Engineer: A proline in a loop with two histidines marks this site on our target, a cupin type-2 domain-containing protein.

The target sequence is: MDRDAFVSALRAEGFTEFVLVTREPGELDTHTHPFEAKALILAGEIHIRAEGAERVYRPGDTFHLAANAPHTERYGAQGVQYLVARR

The starting helical minibinder is: MSEFARRVLALYRRFREAVRNNEVEKRKDVLEEIARRLPGGEEAAYVGYLRKAAEEILRLAREGGSARAFREAFNAAISALDSLDWLVRKSQ

Structure prediction before any mutation:
């Protein structure tokens, strides 16, 4: 998905806060966020384990995390950069 | 809750600045103040995540650590701060 299309679609859905996130290679142990997050991967990759399943997201992929969903994050050898909408 | 929320946010912003400037050791008083003012409920978990990350940053600074280990600890601190900042802003 192209970045402009992603932003346009999520604004139409009611998201107003967009944040560019960059992470170096590494990982983040089990945690939650109080917000719903929808993100578009711009570079690198991120592995997310939630609800007993793990998925890998690469440039052009999107991920969705419900508010308060427990998950882990692991960033690829090139880290990851993504644009995330939060509400 | 508004006055409490403002004071908590001010403390987190001071700590976020310390993390950004690699001055966490100099600002551990801010971490202790945050812990002391911790409300029960949802916010407690995120302050816990922040405390854990801050303690790891301080340990790495004291004992020596790889750039990767520091970045992982900073990522954890930033993630917790983003969640706390959002909660405080949402409550205003």
């Amino acid at each position: 998905m192209d970045r402009d299309a992603f932003v346009s679609a999520l604004r139409a859905e009611g998201f107003t806060e967009f944040v560019l996130v960059t992470r170096e290679p590494g990982e983040l142990d089990t945690h939650t966020h109080p917000f719903e997050a929808k993100a578009l991967i711009l570079a690198g990759e991120i592995h997310i384990r939630a609800e007993g399943a793990e998925r890998v997201y690469r440039p052009g992929d999107t991920f969705h995390l419900a508010a308060n969903a427990p998950h882990t994050e692991r960033y690829g050898a090139q880290g990851v950069q993504y644009l995330v909408a939060r509400r | 809750m508004s006055e409490f929320a403002r004071r908590v946010l001010a403390l987190y912003r001071r700590f976020r600045e310390a993390v950004r400037n690699n001055e966490v050791e100099k600002r551990k008083d801010v971490l202790e103040e945050i812990a002391r003012r911790l409300p029960g409920g949802e916010e407690a978990a995120y302050v816990g995540y922040l405390r854990k990350a801050a303690e790891e940053i301080l340990r790495l600074a004291r004992e020596g650590g790889s750039a990767r280990a520091f970045r992982e600890a900073f990522n954890a601190a930033i993630s917790a701060l983003d969640s706390l900042d959002w909660l405080v802003r949402k409550s205003q």

Analyst: Every structure and change in binding discussed here is computed, not measured. Each step is compared with the working design, the best so far.

Engineer: Does S83L, in binder helix 4, give the target a stronger partner?

Analyst: No, a much weaker one is predicted. Serine hydrogen-bonds to target H33 and rests against that proline, P34. Leucine cannot make the bond and may crowd the loop, though the variant has no reliable pose.

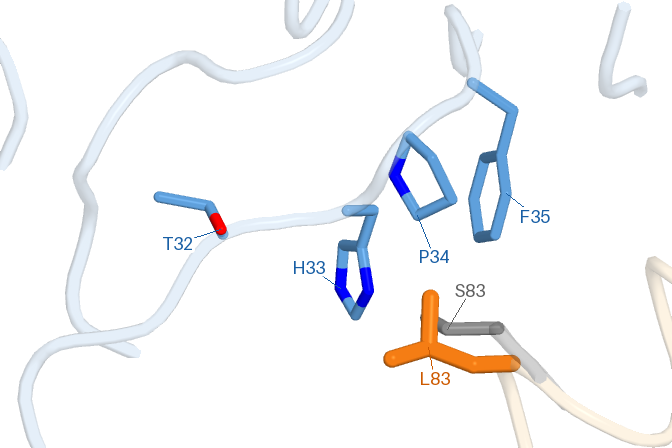
S83L beside target H33 and P34, with the old side chain gray, the new one orange and target residues blue. The close-ups each come from a single predicted structure, whose polar contacts are dashed; the description keeps to bonds found in a majority of the models.

Engineer: How do R68L, E72K and S83E together affect complex formation?

Analyst: It is predicted to be disfavored. In helix 4, R68 and E72 lie by target G26, and S83 by target H33. The variant cannot be placed with confidence, and no single substitution can be blamed.

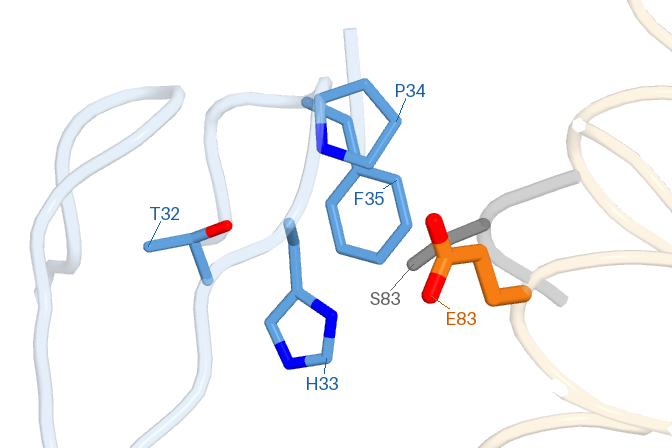
S83E beside target H33 and P34.

Engineer: Suppose I claim S83M makes a better binder. Do you agree?

Analyst: I disagree; it is predicted to bind worse. Its pose is uncertain, but even flexible methionine fails to replace serine, suggesting little room beside target H33 and P34.

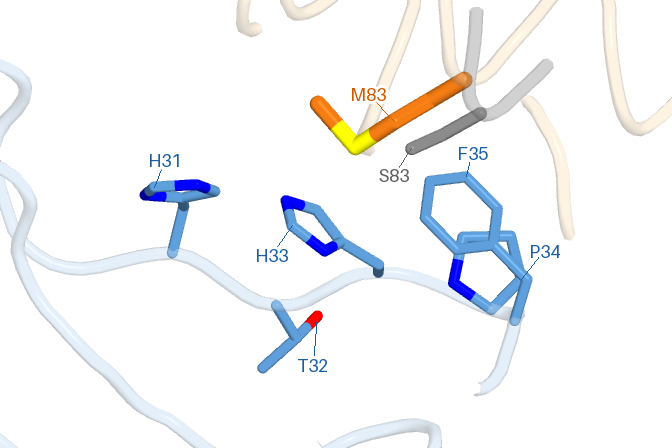
S83M beside target residues H31 to F35.

Engineer: With N75H and D82P, does the binder become less sticky?

Analyst: Yes, far less in the prediction, with no dependable pose. N75 only grazes the target, while D82 forms a salt bridge with target R86. Proline removes that charge and may distort helix 4, though the histidine could also contribute.

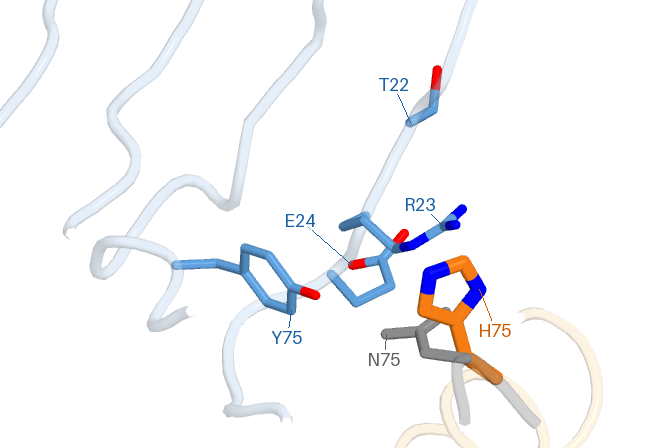
N75H laid onto the earlier pose, near target R23, E24 and Y75.

Engineer: What do E42F and L87S do to affinity?

Analyst: They sharply lower predicted affinity. Binder loop residue E42 brushes target P34, and L87 in helix 4 packs against it. Losing leucine's nonpolar cover is a plausible cause, but the substitutions come together and the new contacts are uncertain.

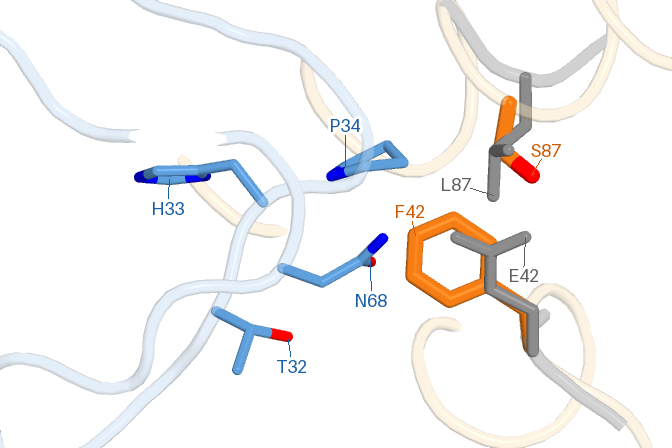
E42F and L87S laid onto the earlier pose, near target P34 and N68.

Engineer: Does E72S give the target a stronger partner?

Analyst: Yes, a stronger one is predicted, and it becomes the working design. Glutamate rests on target G26, whereas serine hydrogen-bonds to the backbone of target E27, and binder R68 settles against G26. A short, neutral side chain probably suits this acidic loop better.

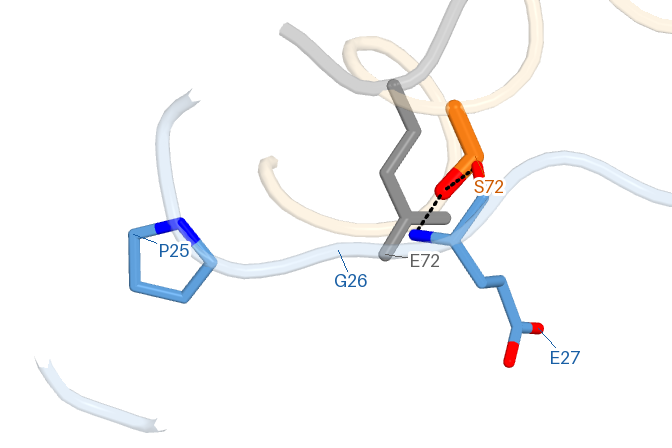
E72S beside target P25, G26 and E27.

Engineer: What is the outlook for complex formation with A45L, R71G and S79D?

Analyst: It is predicted to be favored, so all three carry forward. L45 in helix 3 only skims target T32, and G71 gives up arginine's bonds to target E24 and P25. In helix 4, where S79 made glancing contacts, D79 forms a salt bridge with target R23, packs against L28 and hydrogen-bonds to H31 and H33. That network may outweigh repulsion from nearby target E73, though this step does not isolate it.

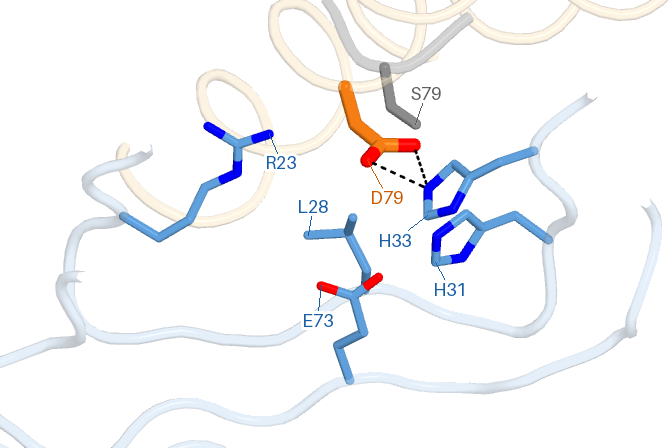
S79D among target R23, L28, H31, H33 and E73.

Engineer: My claim is that S72N with D79N binds better. Agree or disagree?

Analyst: Disagree; modelled binding is worse. N72 keeps the backbone bond to target E27. N79 still touches target L28 but loses the salt bridge and both histidine bonds, which suggests that the carboxylate matters.

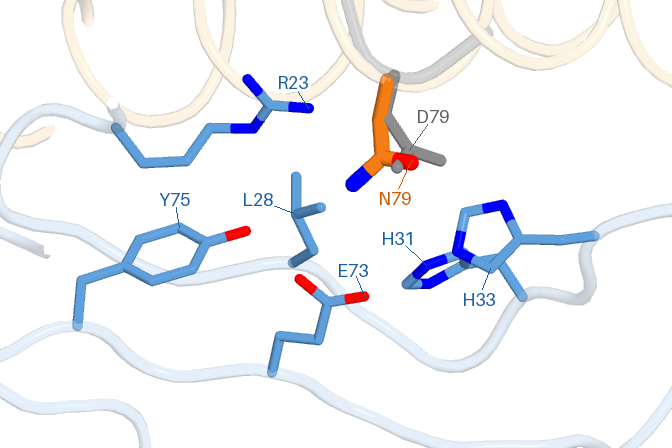
D79N among target R23, L28, H31 and H33.

Engineer: Do Y46R and D82Q make the binder less sticky?

Analyst: Yes, it is expected to be less sticky. In helix 3, R46 still hydrogen-bonds to target T32 but loses tyrosine's packing against P34. Q82 replaces salt bridges to target R23 and R86 with hydrogen bonds, and binder D79 loses its bond to target H31. Either substitution could be responsible.

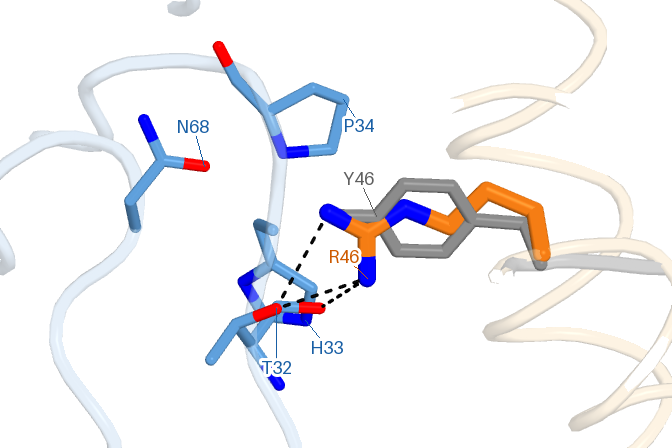
Y46R beside target T32, H33 and P34.

Engineer: Tell me what I78Q does to affinity.

Analyst: Predicted affinity is about unchanged, so I78 stays. Glutamine lies against target R23, which isoleucine hardly reaches from helix 4, but the extra contact brings no evident benefit.

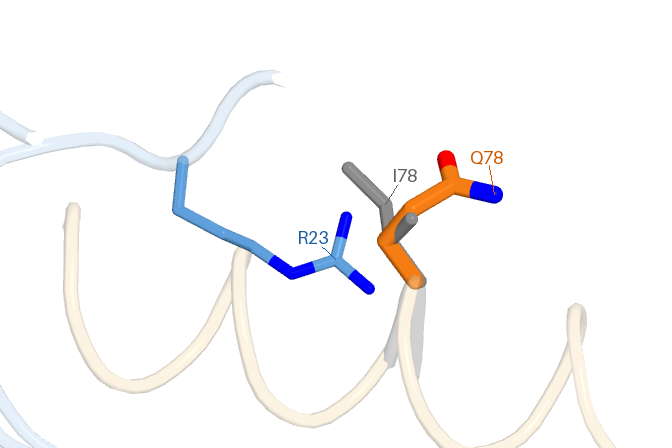
I78Q beside target R23.

Engineer: Would Y46F with D79Y make a stronger partner?

Analyst: No, a far weaker one is predicted, with no trustworthy pose. Phenylalanine lacks a hydroxyl to offer target T32, and tyrosine puts an uncharged ring where aspartate engaged target R23, H31 and H33. Disrupting that network seems a likely cause, though the two effects are not separated.

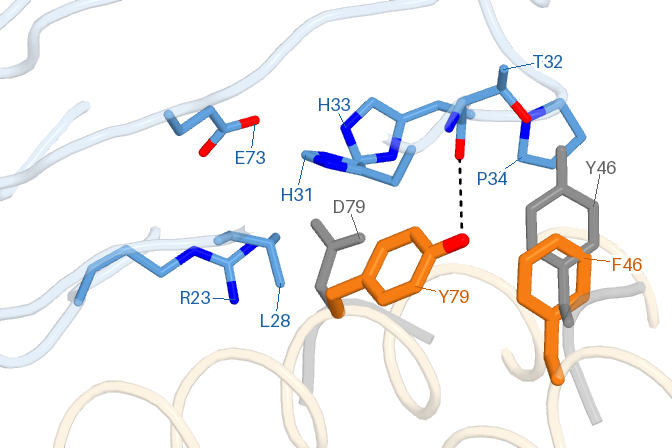
D79Y and Y46F near target R23, H31, T32 and H33.

Engineer: Predict the effect of S72R on complex formation.

Analyst: It is predicted to be disfavored. Arginine trades serine's backbone bond for a salt bridge with target E27. Binder N75 gains a bond to that residue but loses target R23 and E24, while binder R68 leaves target G26. The longer side chain seems to unsettle its neighbors.

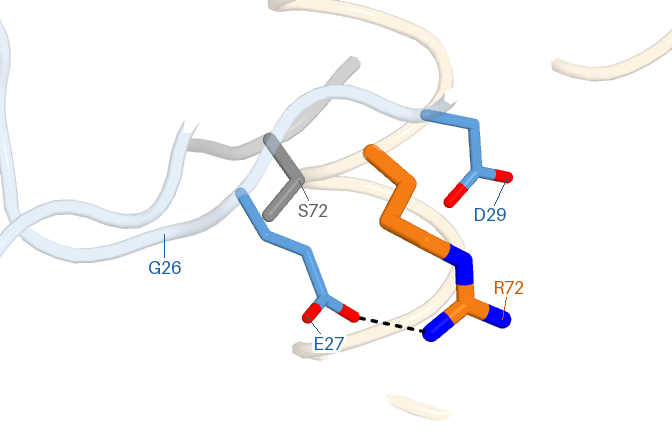
S72R beside target G26, E27 and D29.

Engineer: Say I call Y46M a better binder. Would you agree?

Analyst: No, it is predicted to be about equal, and Y46 stays. Methionine keeps the contact with target P34 while dropping those with T32 and H33. Covering the proline may therefore be this position's main job.

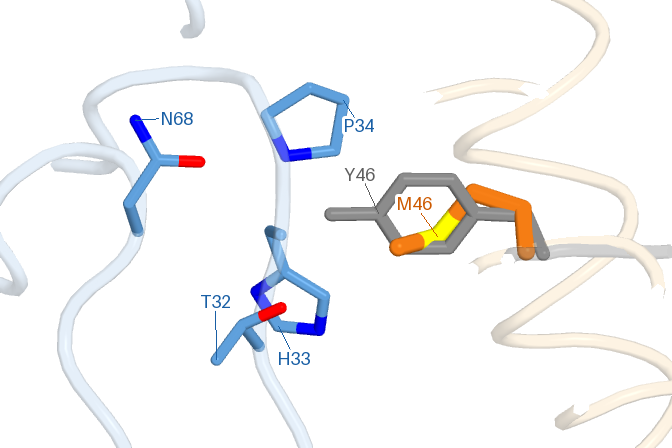
Y46M beside target T32, H33 and P34.

Engineer: Is the binder less sticky with Y12I, in helix 1?

Analyst: No, it is predicted to be far stickier, and I12 joins the working design. Neither side chain touches the target steadily, and binder R89 loses its salt bridge to target E17, so contacts do not explain the gain. Altered packing within the binder is one possibility.

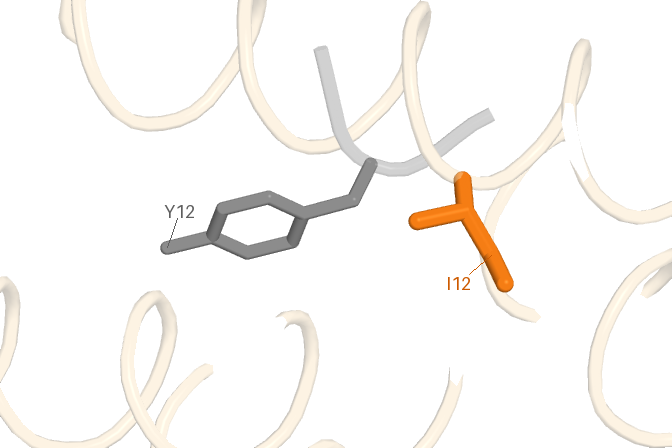
Y12I with the old binder laid onto the new pose and no target residue close enough to draw.

Engineer: What happens to affinity with Y46W and L87V?

Analyst: Computed affinity falls steeply. Both new residues still meet target P34, but W46 loses target T32 and H33, and binder Y49 comes off target H31. Since methionine shed similar contacts at 46 without cost, tryptophan's bulk or valine's shorter reach may be the trouble.

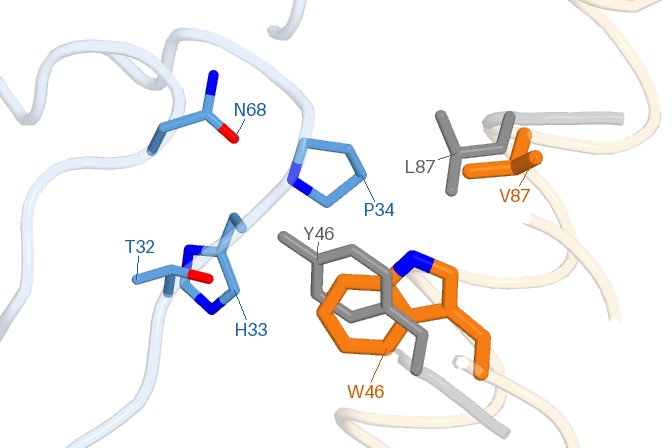
Y46W and L87V near target T32, H33 and P34.

Engineer: Could you check whether S83D makes a stronger partner?

Analyst: The prediction is a weaker one. S83 now simply rests on target P34. Aspartate adds a hydrogen bond to target H33, but binder D79 loses its own, suggesting that the two carboxylates compete for one histidine.

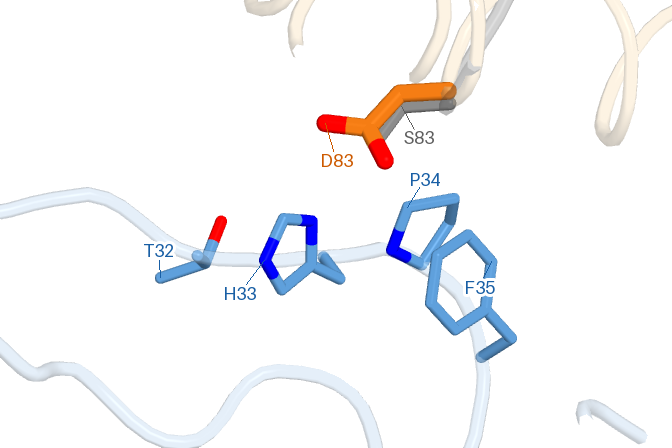
S83D beside target H33 and P34.

Engineer: How does complex formation respond to E42P?

Analyst: It is predicted to be essentially unaffected, so E42 stays. Proline in this binder loop gives up only faint contacts with target P34 and N68, which apparently matter little.

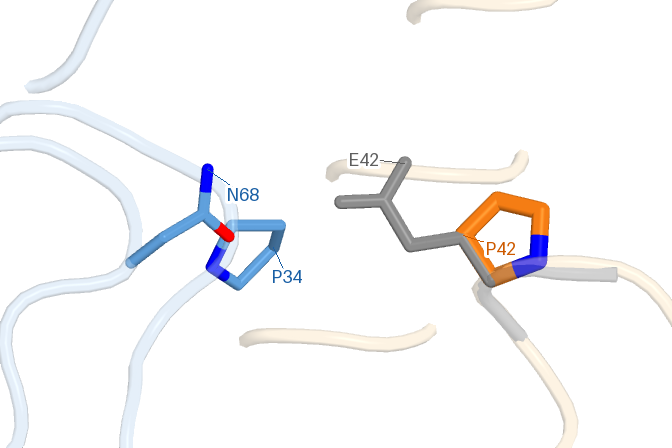
E42P near target P34 and N68.

Engineer: Consider the claim that E43F with F74R binds better. Agree?

Analyst: Agreed, predicted binding improves, and both are kept. Position 43 in helix 3 has no steady target contact before or after. From helix 4, R74 forms a salt bridge with target E24, which F74 did not engage. Binder Y49 also gains a bond to the backbone of target T32, while Y46 loses its packing there. The charge pair is a plausible cause, but is not tested alone.

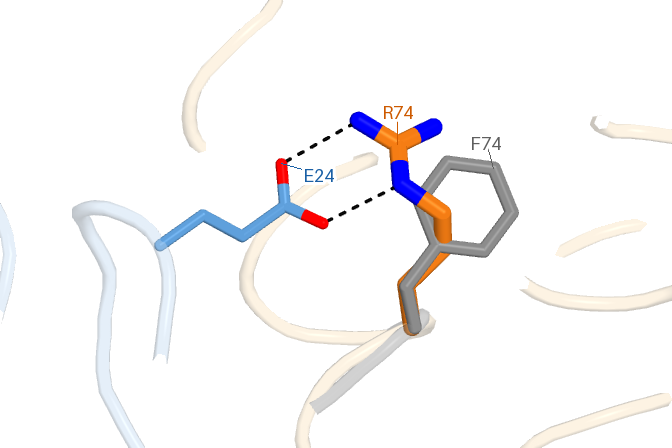
F74R beside target E24.

Engineer: Which design comes out best overall?

Analyst: The one carrying Y12I, E43F, A45L, R71G, E72S, F74R and S79D. It has a confidently modelled interface and is predicted to bind far better than the start.

Its sequence is: MSEFARRVLALIRRFREAVRNNEVEKRKDVLEEIARRLPGGEFALYVGYLRKAAEEILRLAREGGSARAFGSARNAAIDALDSLDWLVRKSQ

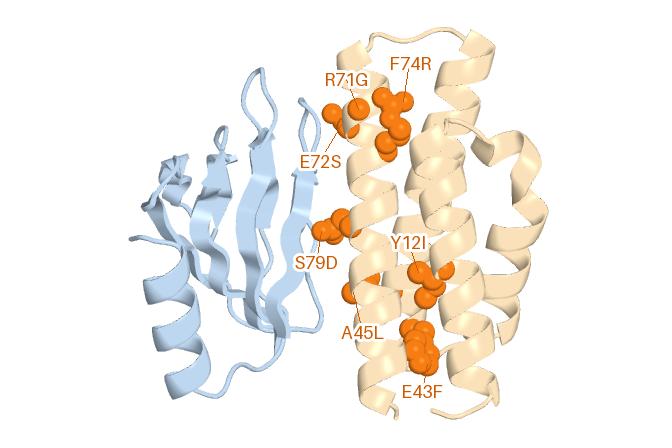
The final complex, with the target pale blue, the binder pale orange and side chains that differ from the start as orange spheres.

Engineer: So what does this target want from a binder?

Analyst: The predictions favor nonpolar cover for target P34, supplied by binder Y46, W86 and L87, with methionine tolerated at 46 and Y49 lying against target H31. They favor aspartate at binder 79, facing target R23 and both histidines, alongside D82 pairing with target R23 and R86. Along the acidic loop, they favor serine at binder 72, with N75 bonding to the target backbone and R74 facing target E24. Evidence for 74, 79, 82 and 87 comes from combined substitutions, and for 49 and 86 from contacts alone. Away from the interface, isoleucine at 12 is strongly favored.

The predictions argue against enlarging binder S83, putting a long charged side chain at 72, removing the charges at 79 and 82, or shortening L87. A new hydrogen bond or salt bridge is not expected to help if it costs the neighbors more than it adds.